An exposed tryptophan on a β-strand marks this site on an OB domain-containing protein from Pseudomonadota, with charged side chains and a largely nonpolar patch nearby. The binder is a 90-residue helical miniprotein. Every structure and outcome here comes from computational prediction, and none from a laboratory measurement.

Target sequence: MTIRSHAAGLTTTEQIGQEISIAGWVNRRRDHGGVIFIDLRDKHGFVQVVCDPDRKDVFSLAESVRNEFCIQVKGLVRARPTGTENLDLITGKIEILCKELVI

Starting binder: QAKYEGLTLREAIYFIFDDLLEEAIERLSPEVLRRMTILRSEYLEEAEKFDPKAKVSAKKYRKLERKIRRALRKILRDVERERRRAAAAQ

This is the structural model for those sequences.
């Protein structure tokens, strides 16, 4: 998985259920409820990437991610939980469940 | 230029690297990602030495863009050369 299949900032509900590969710059890493959230930025905008602790190898790698890193992510597009949408973003109704992370 | 809108140095660096990621997209690898991370961090760190509110001139922006693009293209060439050497040694 070395080639981007979609632009991070342009991913929408049309991709729900698809596994995609994206690249970008880490705008912000947040740890909440034992889950790591990464705001991934490209020239088109932002997308939220979710790193679940149950995926131990990916989660361990996500713990080493710092703001401003350039990374690639392969993951499953899914709807954000109800009440967590960000309507200011093109990507605001979806998030990426991280399956592979390259730093 | 008509496209340039009067960016601070930090903003210019972000904008240039966002564009250059698109240029590098088909040649990304762990080593390219690492070197791009380092390169951008060096420019951002240097920018901290300047007035954060000051706008850069259009001339300075174009010079900065050319310099960073040249550095990116060097990264891509160097990584590719290293891969070919590793492959040839096998």
């Amino acid at each position: 998985m070395t080639i981007r299949s979609h632009a991070a900032g342009l991913t929408t509900t049309e991709q729900i259920g698809q596994e995609i590969s994206i690249a970008g710059w880490v705008n912000r890493r947040r740890d909440h409820g034992g889950v790591i959230f990464i705001d991934l930025r490209d020239k088109h905008g932002f997308v939220q990437v979710v790193c679940d602790p149950d995926r131990k190898d990916v989660f361990s790698l996500a713990e080493s991610v710092r703001n401003e890193f350039c990374i690639q992510v392969k993951g499953l597009v899914r709807a954000r939980p109800t009440g967590t949408e960000n309507l200011d973003l093109i990507t605001g109704k979806i998030e990426i469940l991280c399956k592979e992370l390259v730093i | 230029q008509a496209k340039y809108e009067g960016l601070t140095l930090r903003e210019a660096i972000y904008f240039i690297f966002d564009d250059l990621l698109e240029e590098a997209i088909e040649r990304l690898s762990p080593e390219v990602l690492r070197r791009m991370t380092i390169l951008r961090s060096e420019y951002l760190e240097e920018a901290e030495k300047f007035d954060p509110k000051a706008k850069v001139s259009a001339k300075k922006y174009r010079k900065l863009e050319r310099k960073i693009r040249r550095a990116l293209r060097k990264i891509l060439r160097d990584v590719e050369r290293e891969r070919r050497r590793a492959a040839a040694a096998q």

Each mutant carries three swaps in the parent, the best binder so far.

## Mutant 1

Tyr14Pro and Arg40Gln replace residues that bond to target Glu68, and Glu22Gln replaces a salt-bridge partner of target Arg4. Predicted affinity is lower. All those bonds disappear, although Gln40 still rests on target Trp25. Lost charge pairing and a proline within helix 1 are both plausible causes.

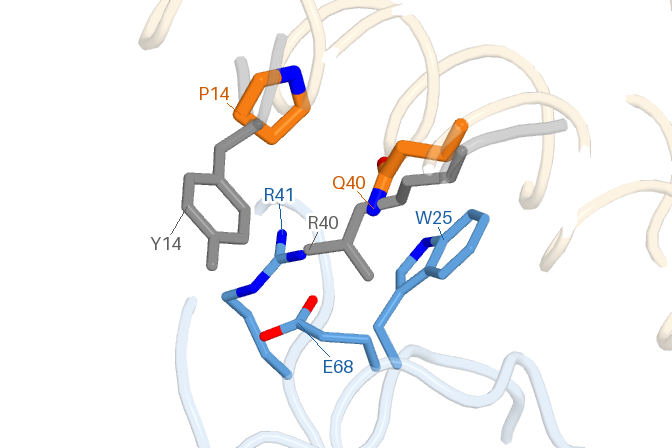
Arg40Gln and Tyr14Pro beside target Trp25, Arg41 and Glu68, with old side chains gray, new ones orange and target residues blue. Each close-up shows one of several predicted models, with close polar atoms joined by dashes; the description keeps to bonds found in a majority of the models.

## Mutant 2

Tyr14Arg, Ile25Ala and Pro30Ala change residues lying against the target's Arg41 and Glu68, its Arg4, and its Val102, respectively. The modelled interaction gets much weaker. Arg14 pairs with Glu68 but sits near the positive Arg41, Ala25 still meets Arg4, and Ala30 only grazes Val102. Reduced nonpolar bulk may contribute, though no swap is isolated.

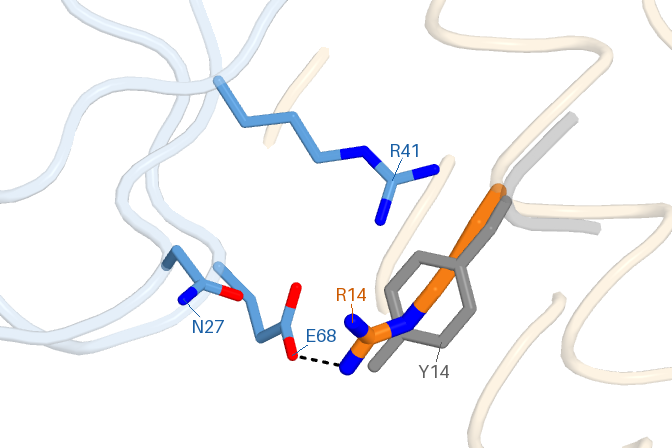
Tyr14Arg with target Asn27, Arg41 and Glu68.

## Mutant 3

Pro30Leu alters the contact with target Val102, while Glu26Asp and Leu44Ile change residues that brush target Ile3 and Glu68. Predicted affinity is far lower, and the binder cannot be placed reliably. Leucine may fit poorly at the start of helix 2, or β-branched isoleucine may disturb that helix.

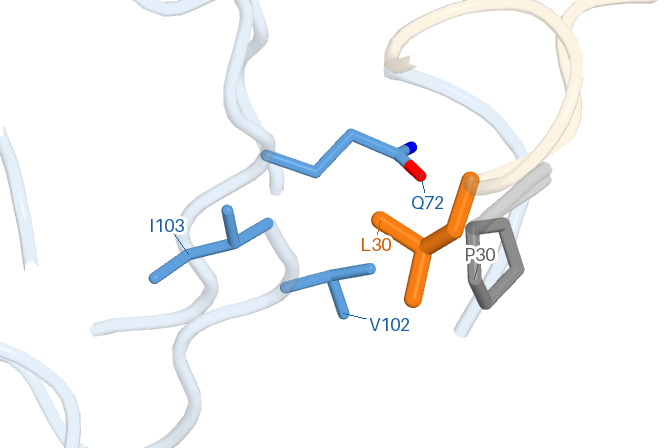
Pro30Leu, overlaid on the parent's pose, near target Gln72, Val102 and Ile103.

## Mutant 4

Arg10Lys, Asp18Ser and Leu28Tyr affect, in order, a faint contact with target Glu68, a salt bridge to target Arg41 and packing against target Gln72. The set is predicted to weaken binding greatly. No dependable complex emerges, perhaps because serine lacks the charge to hold Arg41 or tyrosine crowds the binder's loop.

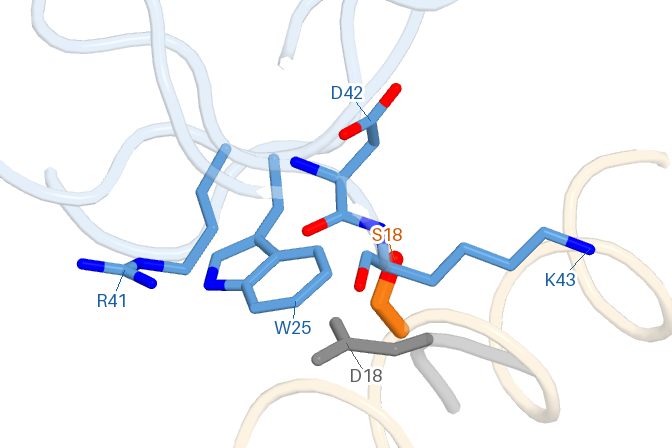
Asp18Ser with target Trp25, Arg41, Asp42 and Lys43.

## Mutant 5

Tyr14Arg and Arg40Asn replace partners of target Glu68, and Ser41Arg changes a helix 2 residue with no consistent contact. This mutant is predicted to bind more tightly and becomes the parent.

Asn40 stays on target Trp25 and hydrogen-bonds to the side chain and backbone of Glu68. The binder's new Arg41 bonds to the backbone of target Asn67 and lies against target Glu68 and Phe69, while Arg14 meets the target's Arg41 despite their like charges. Binder Leu44 also settles onto Glu68. Broader contact along helix 2 may explain the gain, but the swaps cannot be credited separately.

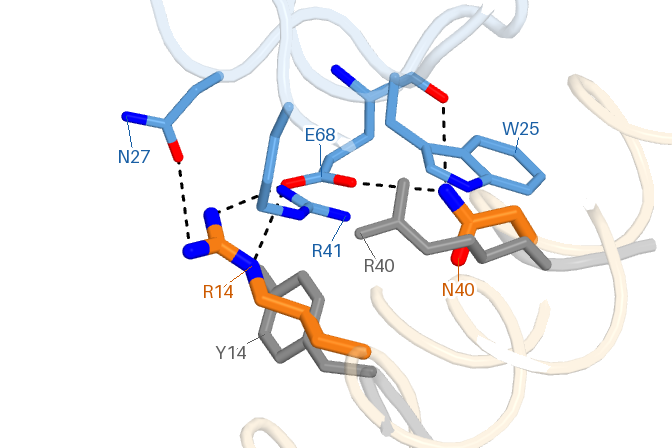
Arg40Asn and Tyr14Arg among target Trp25, Asn27, Arg41 and Glu68.

## Mutant 6

Phe17Trp enlarges the ring against target Trp25, Asp18Arg reverses the charge paired with target Arg41, and Pro30Ala trims the residue on target Val102. The modelled interface deteriorates sharply. Trp17 adds a backbone hydrogen bond to Trp25, but Arg18 faces a like charge, and binder Asp19 loses its salt bridge to target Lys43. Repulsion at this basic patch is a likely contributor.

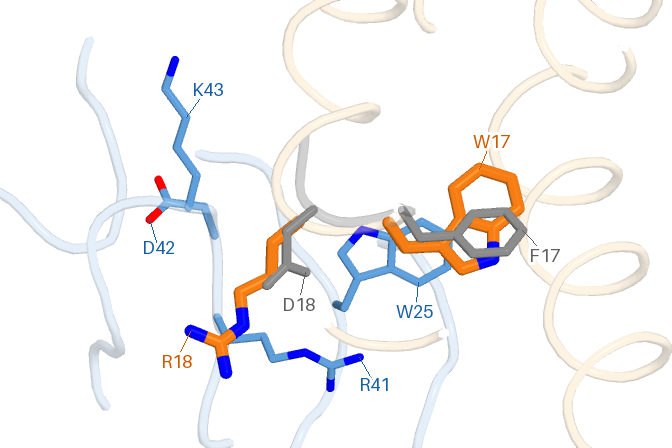
Asp18Arg and Phe17Trp beside target Trp25, Arg41, Asp42 and Lys43.

## Mutant 7

Phe17Tyr and Leu44Ala change residues on target Trp25 and Glu68. Leu33Arg replaces a leucine nestled among target Cys70, Ile71, Gln72, Val102 and Ile103. The mutant is predicted to bind far more weakly.

Tyr17 gains a backbone bond to Trp25, but Ala44 falls short of the target. Arg33 hydrogen-bonds to Gln72 and gives up Val102 and Ile103, suggesting that a charged group suits this mostly nonpolar patch poorly.

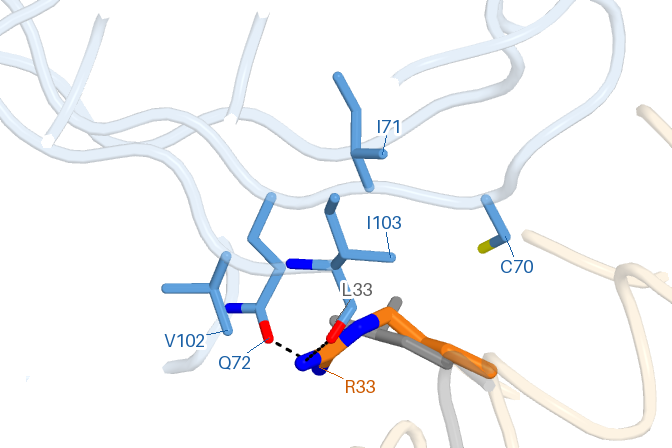
Leu33Arg with target Cys70, Ile71, Gln72, Val102 and Ile103.

## Mutant 8

Arg14Tyr, Phe17His and Glu26Leu change residues that touch target Arg41, Trp25 and, faintly, Ile3. Predicted affinity is much lower. Tyr14 recovers its hydrogen bond to target Glu68 while binder Asn40 loses its own, and His17 remains on Trp25. Competition for Glu68 or the more polar ring at position 17 could be responsible.

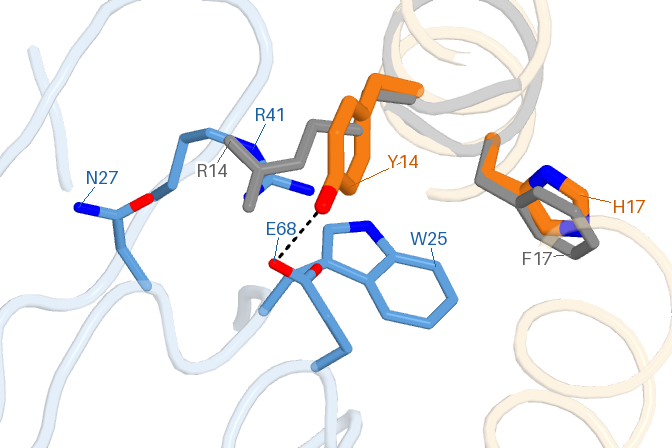
Arg14Tyr and Phe17His near target Trp25, Asn27, Arg41 and Glu68.

## Mutant 9

Phe17Gly removes the ring against target Trp25, Asn40Arg replaces a hydrogen-bond partner of target Glu68, and Ile38Arg changes a residue with no stable contact. The modelled interaction gets stronger, and all three swaps pass into the new parent.

Gly17 makes a backbone hydrogen bond to Trp25. Arg40 lies against Trp25 and forms a salt bridge with Glu68, while Arg38 stays off the target. Binder Arg14 no longer sits near target Arg41. Restored charge pairing, less repulsion and more room for the tryptophan may each help.

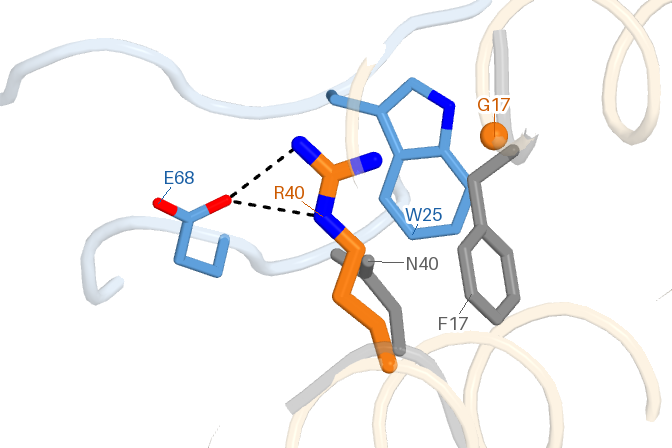
Asn40Arg and Phe17Gly beside target Trp25 and Glu68.

## Mutant 10

Arg14Glu reverses a charge now paired with target Glu68, Phe15Lys changes a residue skimming target Arg41, and Leu33Met alters the contact with the nonpolar patch. Predicted affinity is about the same, so the parent stays.

Glu14 forms a salt bridge with target Arg41, binder Arg10 picks up Glu68, and Met33 keeps the leucine's partners. Position 14 lies between opposite target charges, which may let it accept either sign.

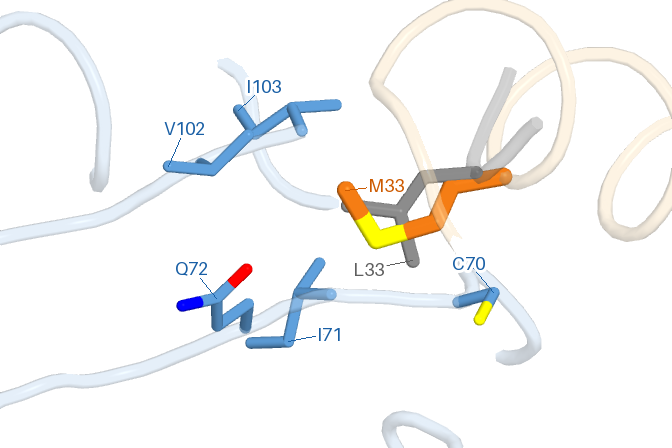
Leu33Met among target Cys70, Ile71, Gln72, Val102 and Ile103.

## Mutant 11

Pro30Ala shrinks the residue on target Val102, while Glu48Ala and Ala58Lys fall outside the interface. The modelled interaction is essentially unchanged, and the swaps are not kept. Ala30 only brushes target Val102 and Ile103, so the proline's packing appears dispensable.

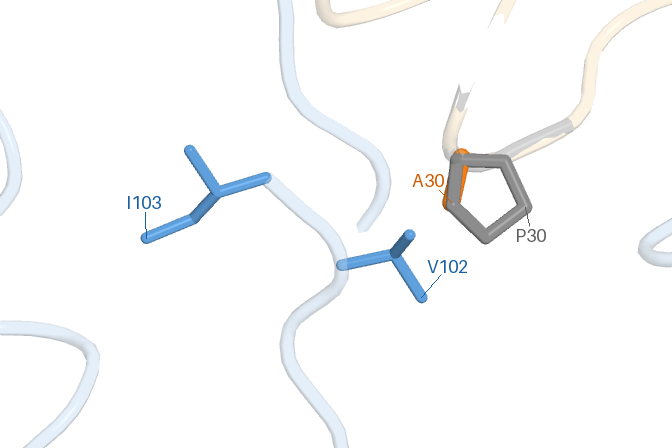
Pro30Ala beside target Val102 and Ile103.

## Mutant 12

Gly17Val adds a side chain at the backbone contact with target Trp25, Leu28Ala shortens the residue on target Gln72, and Leu33Ile reshapes the one in the nonpolar patch. Together they are predicted to weaken binding severely, and the binder's placement becomes uncertain. The β-branched residues may fit their helices poorly, or the loop may need its leucine.

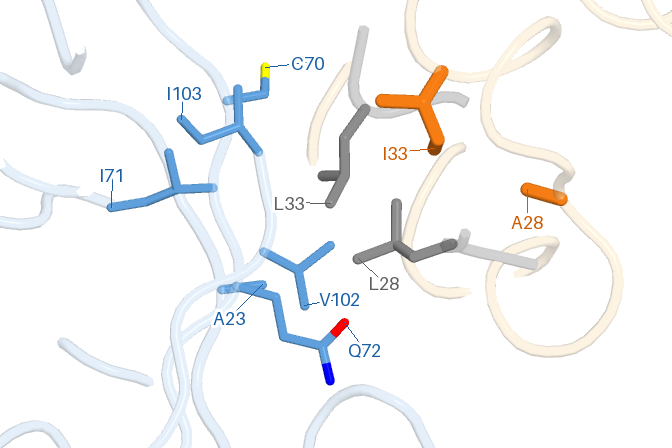
Leu33Ile and Leu28Ala with target Ala23, Cys70, Ile71, Gln72, Val102 and Ile103.

## Mutant 13

Pro30Ala, at target Val102, now accompanies Phe50Tyr and Lys60Ala, at positions with no lasting target contact. Predicted affinity holds roughly level, and the parent is retained. Ala30 again makes only a light contact and the others make none, which supports a minor role for the proline ring.

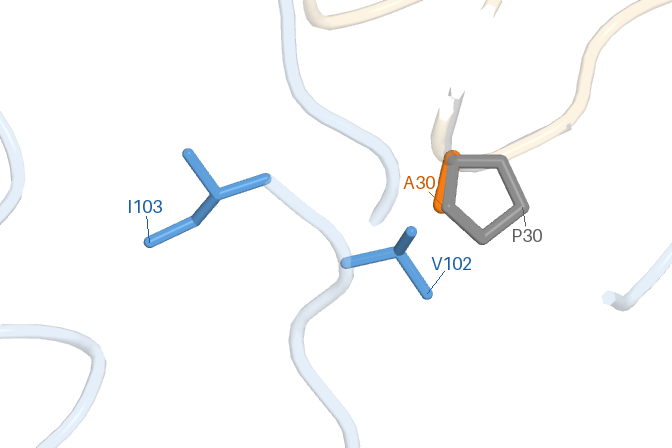
Pro30Ala near target Val102 and Ile103.

## Mutant 14

Arg10Asn, Arg14Lys and Leu44Thr surround target Glu68, replacing a glancing contact, a salt bridge and a packing contact, respectively. The modelled interface is about as good as that of the parent, which stays. Asn10 loses touch and Lys14 shifts to target Arg41. Thr44 gains a hydrogen bond to Glu68, possibly offsetting the lost salt bridge.

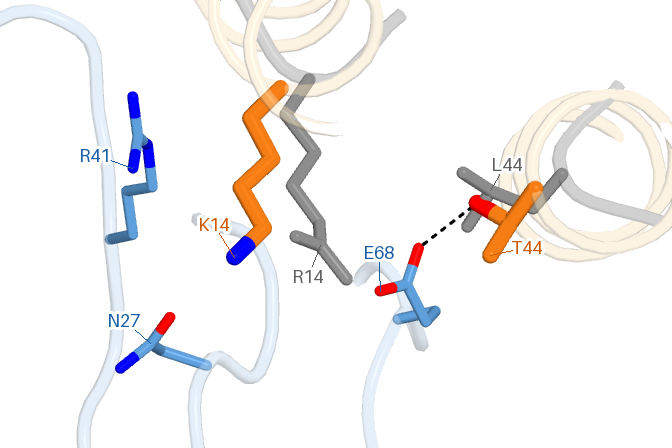
Arg14Lys and Leu44Thr with target Asn27, Arg41 and Glu68.

## Mutant 15

Glu22Arg reverses the charge paired with target Arg4, while Leu28Lys and Leu44Ala replace leucines on target Gln72 and Glu68. The mutant is predicted to bind much more weakly. There is no trustworthy arrangement to inspect, but an arginine near target Arg4 and Lys43 would probably be repelled, and losing the leucines may add to the cost.

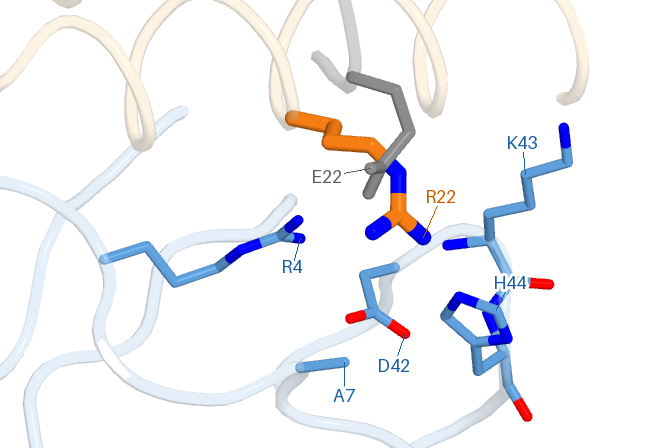
Glu22Arg, overlaid on the parent's pose, near target Arg4, Ala7, Asp42, Lys43 and His44.

## Mutant 16

Arg14Gln and Glu22Asp alter the salt-bridge partners of target Glu68 and Arg4, and Ser29Val changes a loop residue grazing target Met1. The modelled interface deteriorates. Gln14 hydrogen-bonds to Glu68, Asp22 pairs with both Arg4 and target Lys43, and Val29 leaves the target. These contacts do not readily explain the decline.

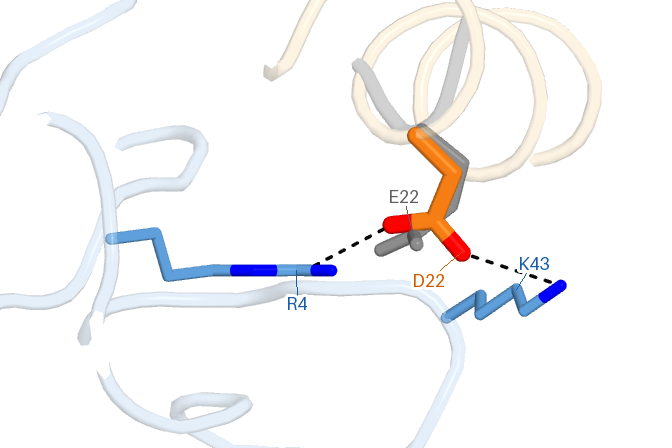
Glu22Asp with target Arg4 and Lys43.

## Mutant 17

Gly17Ser, Asp18Phe and Leu21Val change the face of helix 1 that bonds to target Trp25, pairs with target Arg41 and covers target Ala23 and Gly24. Predicted affinity is far lower, with no reliable binding mode. A bulky, uncharged ring at position 18 probably suits the basic patch poorly, and valine may be too short to reach the strand.

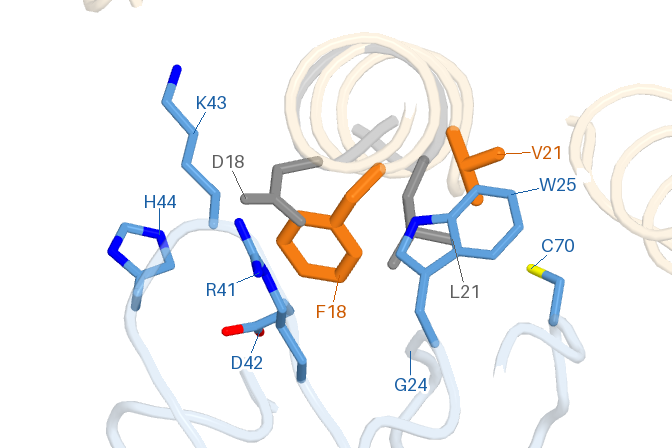
Asp18Phe and Leu21Val, overlaid on the parent's pose, near target Gly24, Trp25, Arg41, Asp42 and Lys43.

## The resulting design

Mutant 9 is the best design overall, with higher predicted affinity than the start. It carries Tyr14Arg, Phe17Gly, Ile38Arg and Ser41Arg, and position 40 is back to its original arginine.

Final binder: QAKYEGLTLREAIRFIGDDLLEEAIERLSPEVLRRMTRLRREYLEEAEKFDPKAKVSAKKYRKLERKIRRALRKILRDVERERRRAAAAQ

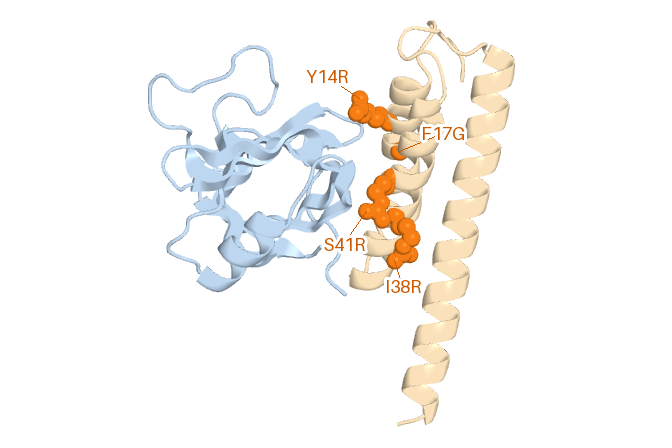
The final complex, with the target pale blue, the binder pale orange and side chains that differ from the start as orange spheres.

## What the predictions favor

Because swaps come in groups, preferences at single positions are inferences. On binder helix 1, the predictions favor acidic residues at 18, 19 and 22, facing target Arg41, Lys43 and Arg4, with nonpolar Leu21 and Ile25 alongside. Around target Trp25 and Glu68, the preferred combination is binder Gly17 for a backbone hydrogen bond and Arg40 for packing and a salt bridge, supported by Arg14 and Leu44.

The target's patch around Cys70, Gln72 and Val102 is best met by leucine or methionine at binder position 33 and leucine at 28. Binder Met36 and Thr37 also contact the target but are never varied. Position 14 tolerates either charge in suitable company, 30 accepts alanine, and 44 accepts threonine.

The predictions disfavor mutants that remove or reverse the negative charge at 18 or 22, put arginine or isoleucine at 33, replace Leu28, cut 25 or 44 down to alanine, or place proline at 14 within helix 1.